# Fitting a minibinder to a TubC docking domain

The site on this bacterial TubC N-terminal docking domain-containing protein poses a mixed chemical problem. A strand edge offers backbone hydrogen bonds, a proline-rich loop and nearby leucines present nonpolar surface, and both acidic and basic side chains border them. Every structure and every change in binding described here comes from computation, with nothing measured.

Target sequence: MSAALALKAAREAGLQLQVEGEDLILEAAAPPPAPVLERLRQHKAEVIGLLRREAGTWSTEDWQAFYDERAGIAEHDGGLLRPEAEVQAFESCVAEWRNQHPVGSAANCCLHCGGPDTSAEPLVPFGIEPTGPAWLHHRCWDAWYAGRRDRAVAALAAMGITDGGTSP

Starting binder: SSLKEKVEAEVRRVLAEQGYKDSLIVDIEILSVEKEPDGIRGYISIRVRMENGEELYIQLSFIILPDGNTIILKPLKTSLRMHN

The two are predicted to dock like this:
Amino acid sequence: MSAALALKAAREAGLQLQVEGEDLILEAAAPPPAPVLERLRQHKAEVIGLLRREAGTWSTEDWQAFYDERAGIAEHDGGLLRPEAEVQAFESCVAEWRNQHPVGSAANCCLHCGGPDTSAEPLVPFGIEPTGPAWLHHRCWDAWYAGRRDRAVAALAAMGITDGGTSP
Amino acid sequence: SSLKEKVEAEVRRVLAEQGYKDSLIVDIEILSVEKEPDGIRGYISIRVRMENGEELYIQLSFIILPDGNTIILKPLKTSLRMHN
């Protein structure tokens, strides 16, 4: 059984998982079936690796290497000029940062405004995150997404990764 | 006491259904007990030592119904640290 499947089964059993140093910290309301824990244990190192990627524990060097890889693919395989390839590489870093910093919510209130699910203004699922979708009013999506993007941009800038251009 | 024995038996039964052998249960501690008109209520802390030495910590609540024989367990929190 793969590490991704073991992690999925654990989450389906109600486990919340966190990495602390080299340890895997598990919490749930109810004790999970014992086989679920055994599957996690068998794949522990790989699961920790998956969780570290999700939690954004890449080093500055890892992010810079990812940026360079994406720019090279866009230029050589995609046929983009360097400035355009760098913009695409930056957007790939923003997307990957979001993947490593997942957010999700229960489907009973809007993640952005805190308002309820109603017939007049229902909550809609956005994104496929490891922790589940973000539940939002349709009208709240743009503001919430912009805020997520702003956090990614700030984190990448701290590592010297910017949108690659001075274009207005 | 008879109350402790009844609660422990039910805890062991429920954990066995989830695949946790009785021999792995290190400790079952009843933390508080209150008599109320609808039954006897309390909290339970359980420690399970897995075969590899890791410890699973389980917290439950219980109620014993007025018939004295029906025990309802509700999960509150379960935690485990898997060491590398």

The binder's fourth strand pairs with the target backbone between Leu24 and Ala29, while its first helix meets the target around Pro31 and Ala34. Below, residues are the binder's unless assigned to the target, and each candidate is built on and compared with the best design so far.

## p.Pro75Met and p.Ser79Trp

In the fourth strand, Pro75 rests on target Ala30, and Ser79 grazes target Leu26 and Glu27. Enlarging both is computed to be unfavorable. Met75 adds target Pro31 and Trp79 covers target Ile25 and Glu27, but Leu15 leaves target Pro31 and Thr78 loses its hydrogen bond to target Ala29. The added bulk may unsettle existing contacts.

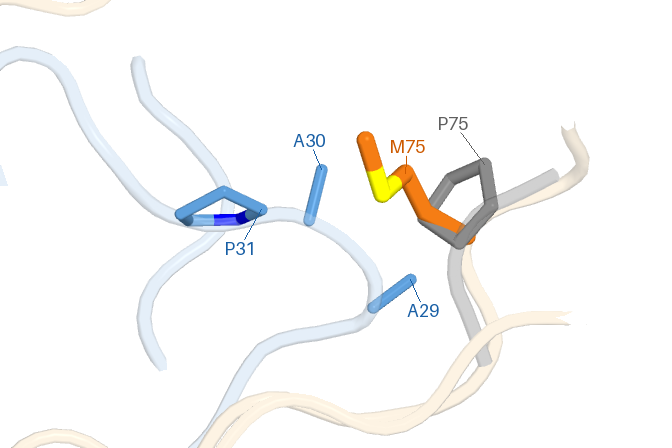
The p.Pro75Met swap, with the old side chain gray, the new one orange, and target Ala29, Ala30 and Pro31 blue. Here and below, any dashes link polar atoms that lie close in one sampled model; the description keeps to bonds found in a majority of the models.

## p.Tyr20Phe and p.Glu54Trp

Loop residue Tyr20 hydrogen-bonds to the backbone of target Pro32 and lies against target Ala34 and Leu37. Glu54, in the third strand, forms a salt bridge with target Arg41. The candidate is computed to be strongly unfavorable, with no reliable binding pose. Both the hydroxyl and the negative charge are gone, and either loss could matter.

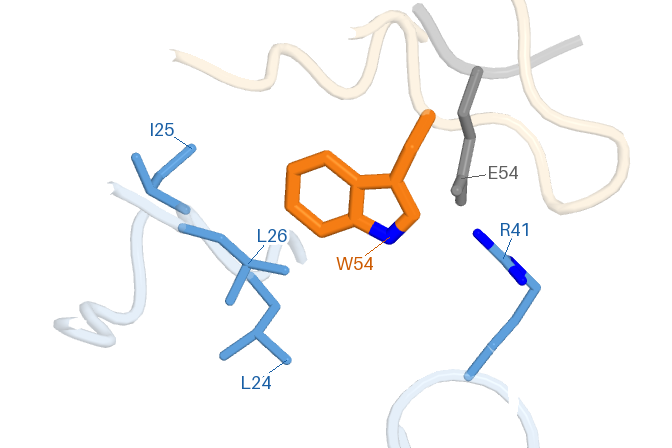
The p.Glu54Trp swap laid onto the earlier pose, with target Leu24, Leu26 and Arg41.

## p.Thr78Ile and p.Arg81Tyr

On the pairing strand, Thr78 touches target Pro31 and hydrogen-bonds to the target backbone at Ala28 and Ala29. Arg81 forms salt bridges with target Glu20 and Asp23. Together the swaps are computed to be unfavorable. Ile78 reaches target Ala30 but lacks the bond to target Ala29, and Tyr81 retains only target Ile25. Nonpolar contact seems a poor substitute for these polar links.

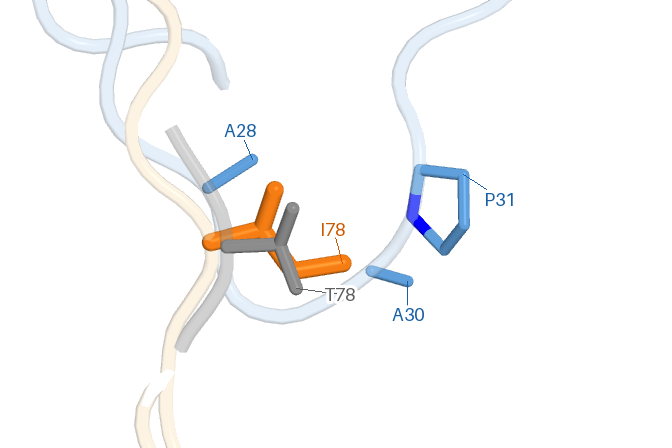
The p.Thr78Ile swap near target Ala28, Ala30 and Pro31, with the old binder laid onto the new pose.

## p.Tyr20Trp and p.Leu80Val

Tyr20 bonds to target Pro32, Leu80 pairs with target Leu26, and both side chains meet target Leu37. The computed effect is strongly unfavorable. No dependable pose emerges, so the cause is uncertain: tryptophan may fit the tyrosine's place badly, or valine may be too short to reach the leucines.

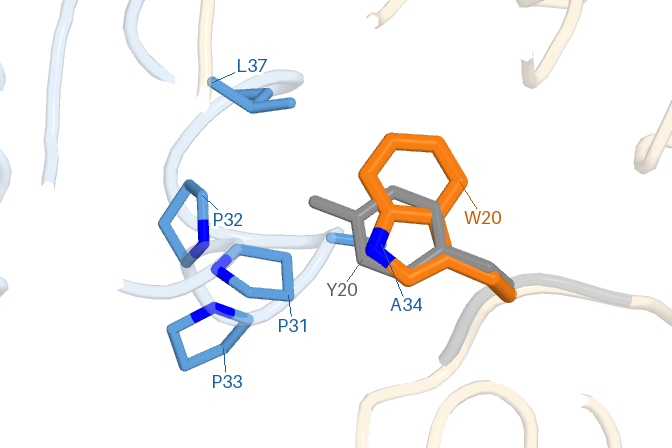
The p.Tyr20Trp swap laid onto the earlier pose, with target Pro32, Ala34 and Leu37.

## p.Thr78Val

This swap puts a methyl group in place of the hydroxyl that bonds to the backbone of target Ala29. It is computed to be unfavorable. That bond disappears, the pose shifts, and Leu15, Gln18 and Tyr20 lose interactions around the target's proline-rich loop, as they do in the Ile78 candidate. Because valine is about threonine's size, the missing hydroxyl is the likely cause.

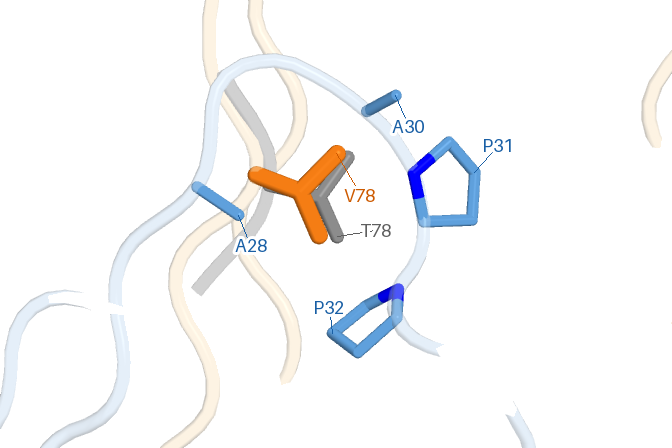
The p.Thr78Val swap near target Ala28, Ala30 and Pro31, with the old binder laid onto the new pose.

## p.Met50Ala and p.Glu54Met

Met50, in the second strand, only brushes target Leu37 and Arg41, while Glu54 pairs with that arginine's charge. This combination is computed to be strongly unfavorable, and the binder cannot be placed with confidence. Alanine may leave a cavity in the binder, or the missing acid may be responsible.

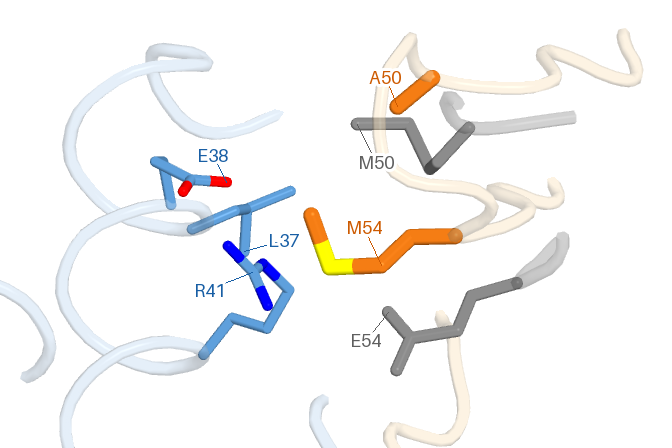
The p.Glu54Met and p.Met50Ala swaps with target Leu37, Glu38 and Arg41.

## p.Leu15Phe and p.Asn52Glu

Leu15, in the first helix, sits against target Pro31, and loop residue Asn52 leans on target Arg41. The pair is computed to be unfavorable. Glu52 stays against the arginine, but Phe15 hardly reaches the proline, suggesting that the rigid ring fits less well than leucine.

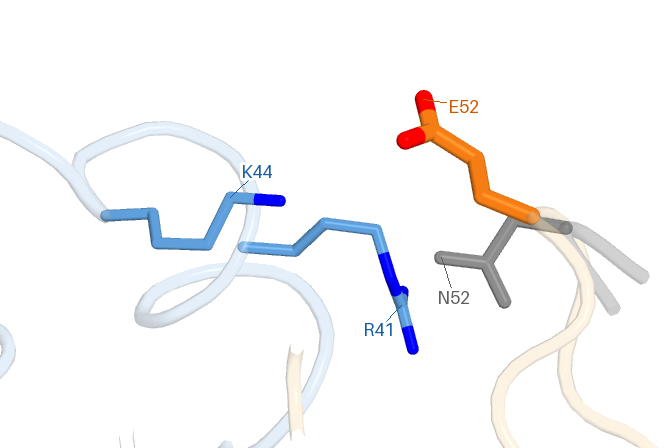
The p.Asn52Glu swap with target Arg41 and Lys44.

## p.Leu15Phe

Here only the leucine against target Pro31 changes. The result is computed to be strongly unfavorable, with no trustworthy pose. This supports a poor fit for phenylalanine and suggests that Glu52 softens the penalty in the previous candidate, perhaps by attracting target Arg41.

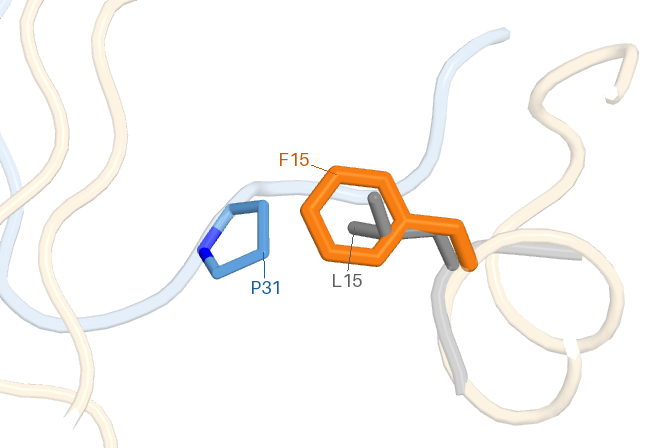
The p.Leu15Phe swap laid onto the earlier pose, with target Pro31.

## p.Glu54Asp and p.Leu80Met

Glu54 holds the salt bridge to target Arg41, and Leu80 lies against target Leu26 and Leu37. These swaps are computed to be favorable, and both are carried forward. Met80 keeps the backbone pairing and both leucine contacts, whereas the shorter Asp54 has no steady partner. Methionine's flexibility may help, but the contacts do not explain the gain.

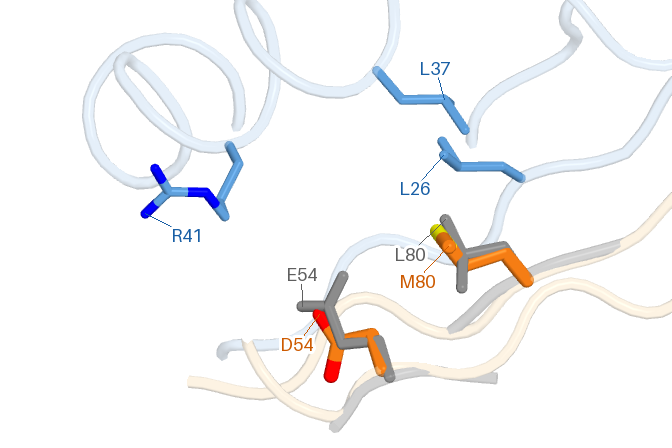
The p.Leu80Met and p.Glu54Asp swaps with target Leu26, Leu37 and Arg41.

## p.Ile58Phe

Ile58 meets target Pro31 from the third strand. Replacing it is computed to be strongly unfavorable, leaving no credible pose. As at position 15, an aromatic ring probably crowds a space suited to a smaller aliphatic side chain.

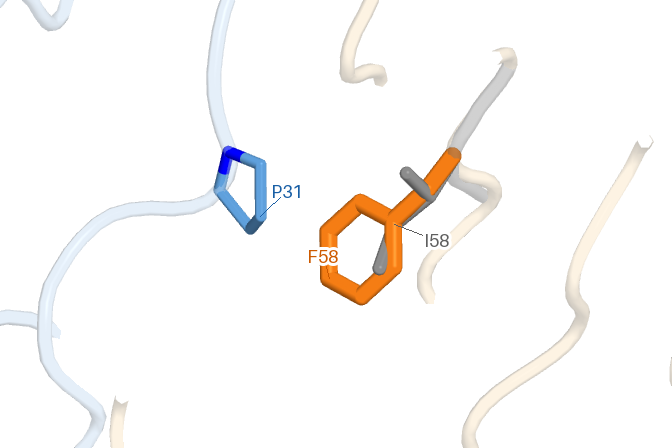
The p.Ile58Phe swap laid onto the earlier pose, with target Pro31.

## p.Leu60Phe and p.His83Arg

Leu60, in the third strand, has no lasting target contact, and His83, in the tail, makes a backbone hydrogen bond to target Lys44. Computed to be favorable, this candidate becomes the best design so far. Phe60 reaches target Pro31, and Arg83 adds a salt bridge to target Asp23 while keeping the backbone bond. Either side chain could help by spanning a gap, and their contributions cannot be separated.

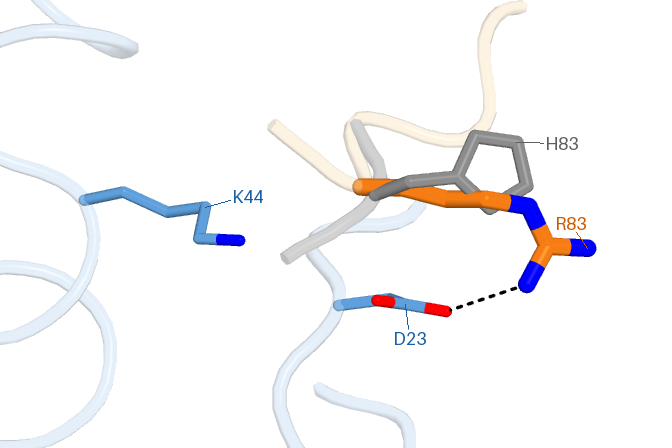
The p.His83Arg swap near target Asp23 and Lys44, with the old binder laid onto the new pose.

## p.Gln18Arg

Gln18, in the first helix, touches target Pro33 and bonds backbone to backbone with target Ala34. The swap is computed to be about neutral and is not kept. Arg18 preserves that bond and trades target Pro33 for contact and a hydrogen bond with target Pro31, apparently an even exchange.

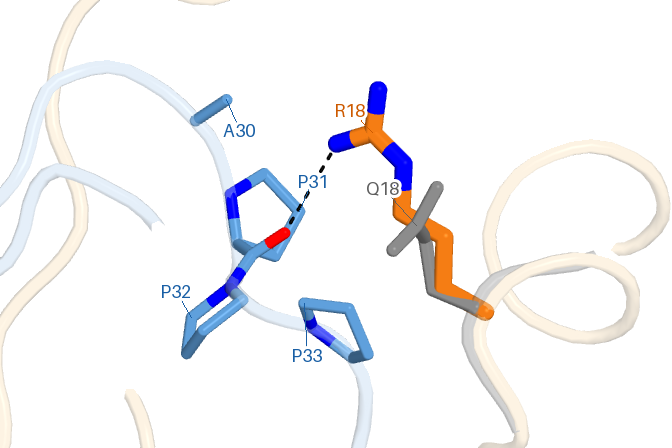
The p.Gln18Arg swap with target Pro31, Pro32 and Pro33.

## p.Gln18Arg and p.Leu76Met

The swap of Gln18, beside target Pro33 and Ala34, now accompanies one at Leu76, which skims target Ala29 from the fourth strand. Computed binding is essentially unchanged, and neither is retained. Arg18 behaves as before, and Met76 remains peripheral, probably burying little extra surface.

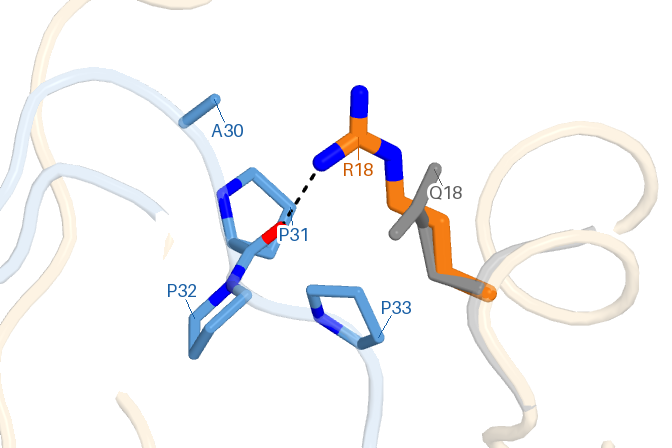
The p.Gln18Arg swap in this candidate, with target Ala30 through Pro33.

## p.Asn52Ser

Asn52 rests against target Arg41. Shortening it is computed to be favorable, and serine joins the best design so far. Ser52 keeps the contact, Asp54 gains a salt bridge to the same arginine, Met50 meets target Leu37, and Met82 regains target Leu26. The smaller residue may let its neighbors settle closer.

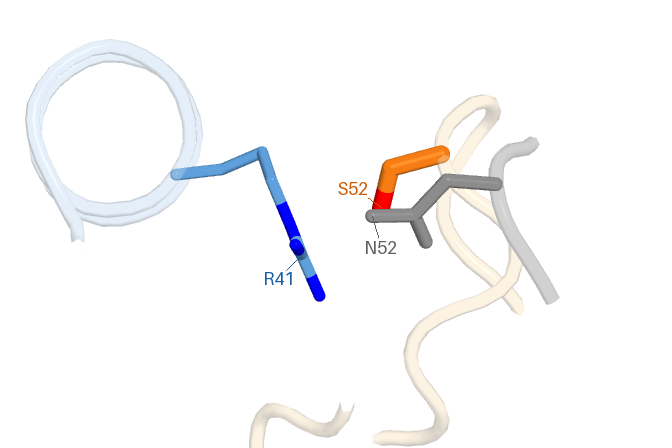
The p.Asn52Ser swap with target Arg41.

## p.Asp54Arg and p.Arg81His

Both old residues form salt bridges, Asp54 with target Arg41 and Arg81 with target Glu20 and Asp23. Changing them is computed to be strongly unfavorable. Arg54 brings positive charge close to target Lys44, and His81 keeps a hydrogen bond to target Asp23 but neither bridge. Repulsion and lost charge pairing plausibly combine.

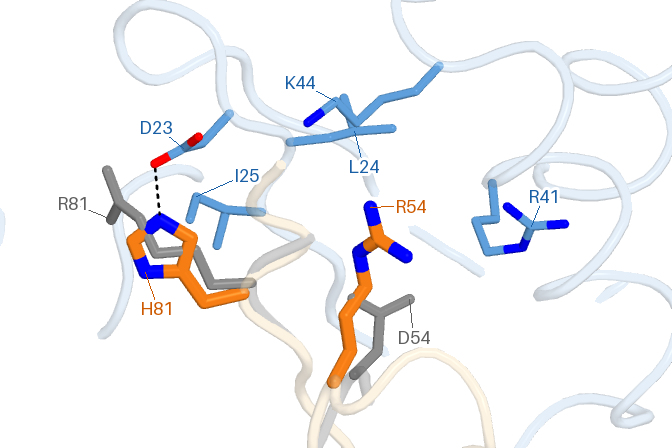
The p.Arg81His and p.Asp54Arg swaps near target Asp23, Arg41 and Lys44, with the old binder laid onto the new pose.

## p.Lys77His and p.Met82Phe

Lys77 pairs through its backbone with target Ala29. Met82 pairs with target Leu24 and nestles among target Leu26, Leu37, Leu40, Arg41 and Lys44. The candidate is computed to be unfavorable. Both new residues keep these contacts, but Met50 and Ser52 lose theirs with the target helix, which the stiffer phenylalanine may hold farther away.

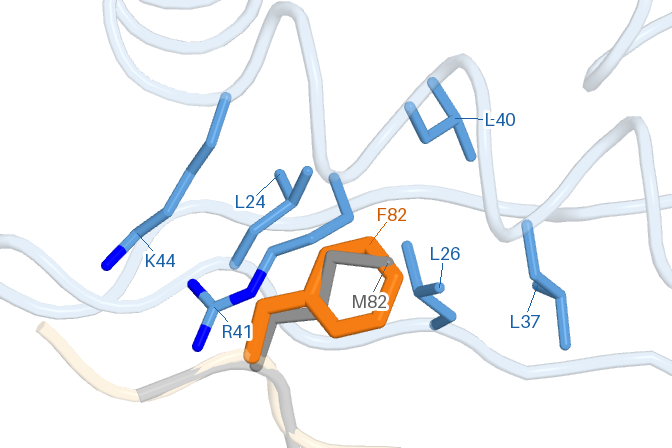
The p.Met82Phe swap with target Leu24, Leu26, Leu37, Leu40, Arg41 and Lys44.

## The resulting design

The best design overall carries p.Asn52Ser, p.Glu54Asp, p.Leu60Phe, p.Leu80Met and p.His83Arg. It is computed to be far more favorable than the start, with a confidently predicted interface. In this model Arg83 touches target Asp23 without the salt bridge, so that charge pair is uncertain.

Final binder: SSLKEKVEAEVRRVLAEQGYKDSLIVDIEILSVEKEPDGIRGYISIRVRMESGDELYIQFSFIILPDGNTIILKPLKTSMRMRN

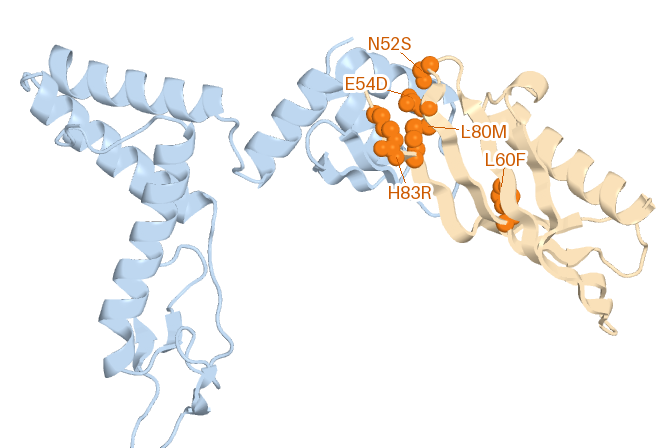
The whole final complex, with the target pale blue, the binder pale orange, and side chains that differ from the start as orange spheres.

## What this target wants from a binder

The predictions favor a paired strand from position 77 to 82, with threonine at 78 offering its hydroxyl to the target backbone. Flexible methionines at 80 and 82 suit the target's leucines, although neither position is tested alone.

Around target Pro31, they favor aliphatic Leu15 and Ile58, with Tyr20 bonding to the adjacent target backbone. Phenylalanine is accommodated at 60, where leucine falls short, but should be avoided at 15 and 58, which already make contact.

At the charged borders, the favored pattern is a small serine at 52 and an acid at 54 beside target Arg41, plus arginines at 81 and 83 toward the target's acids. Of these, only the serine's predicted benefit is isolated. The predictions discourage trading polar links for nonpolar bulk or placing positive charge at 54, and show no clear gain from the swaps tried at 18 and 76.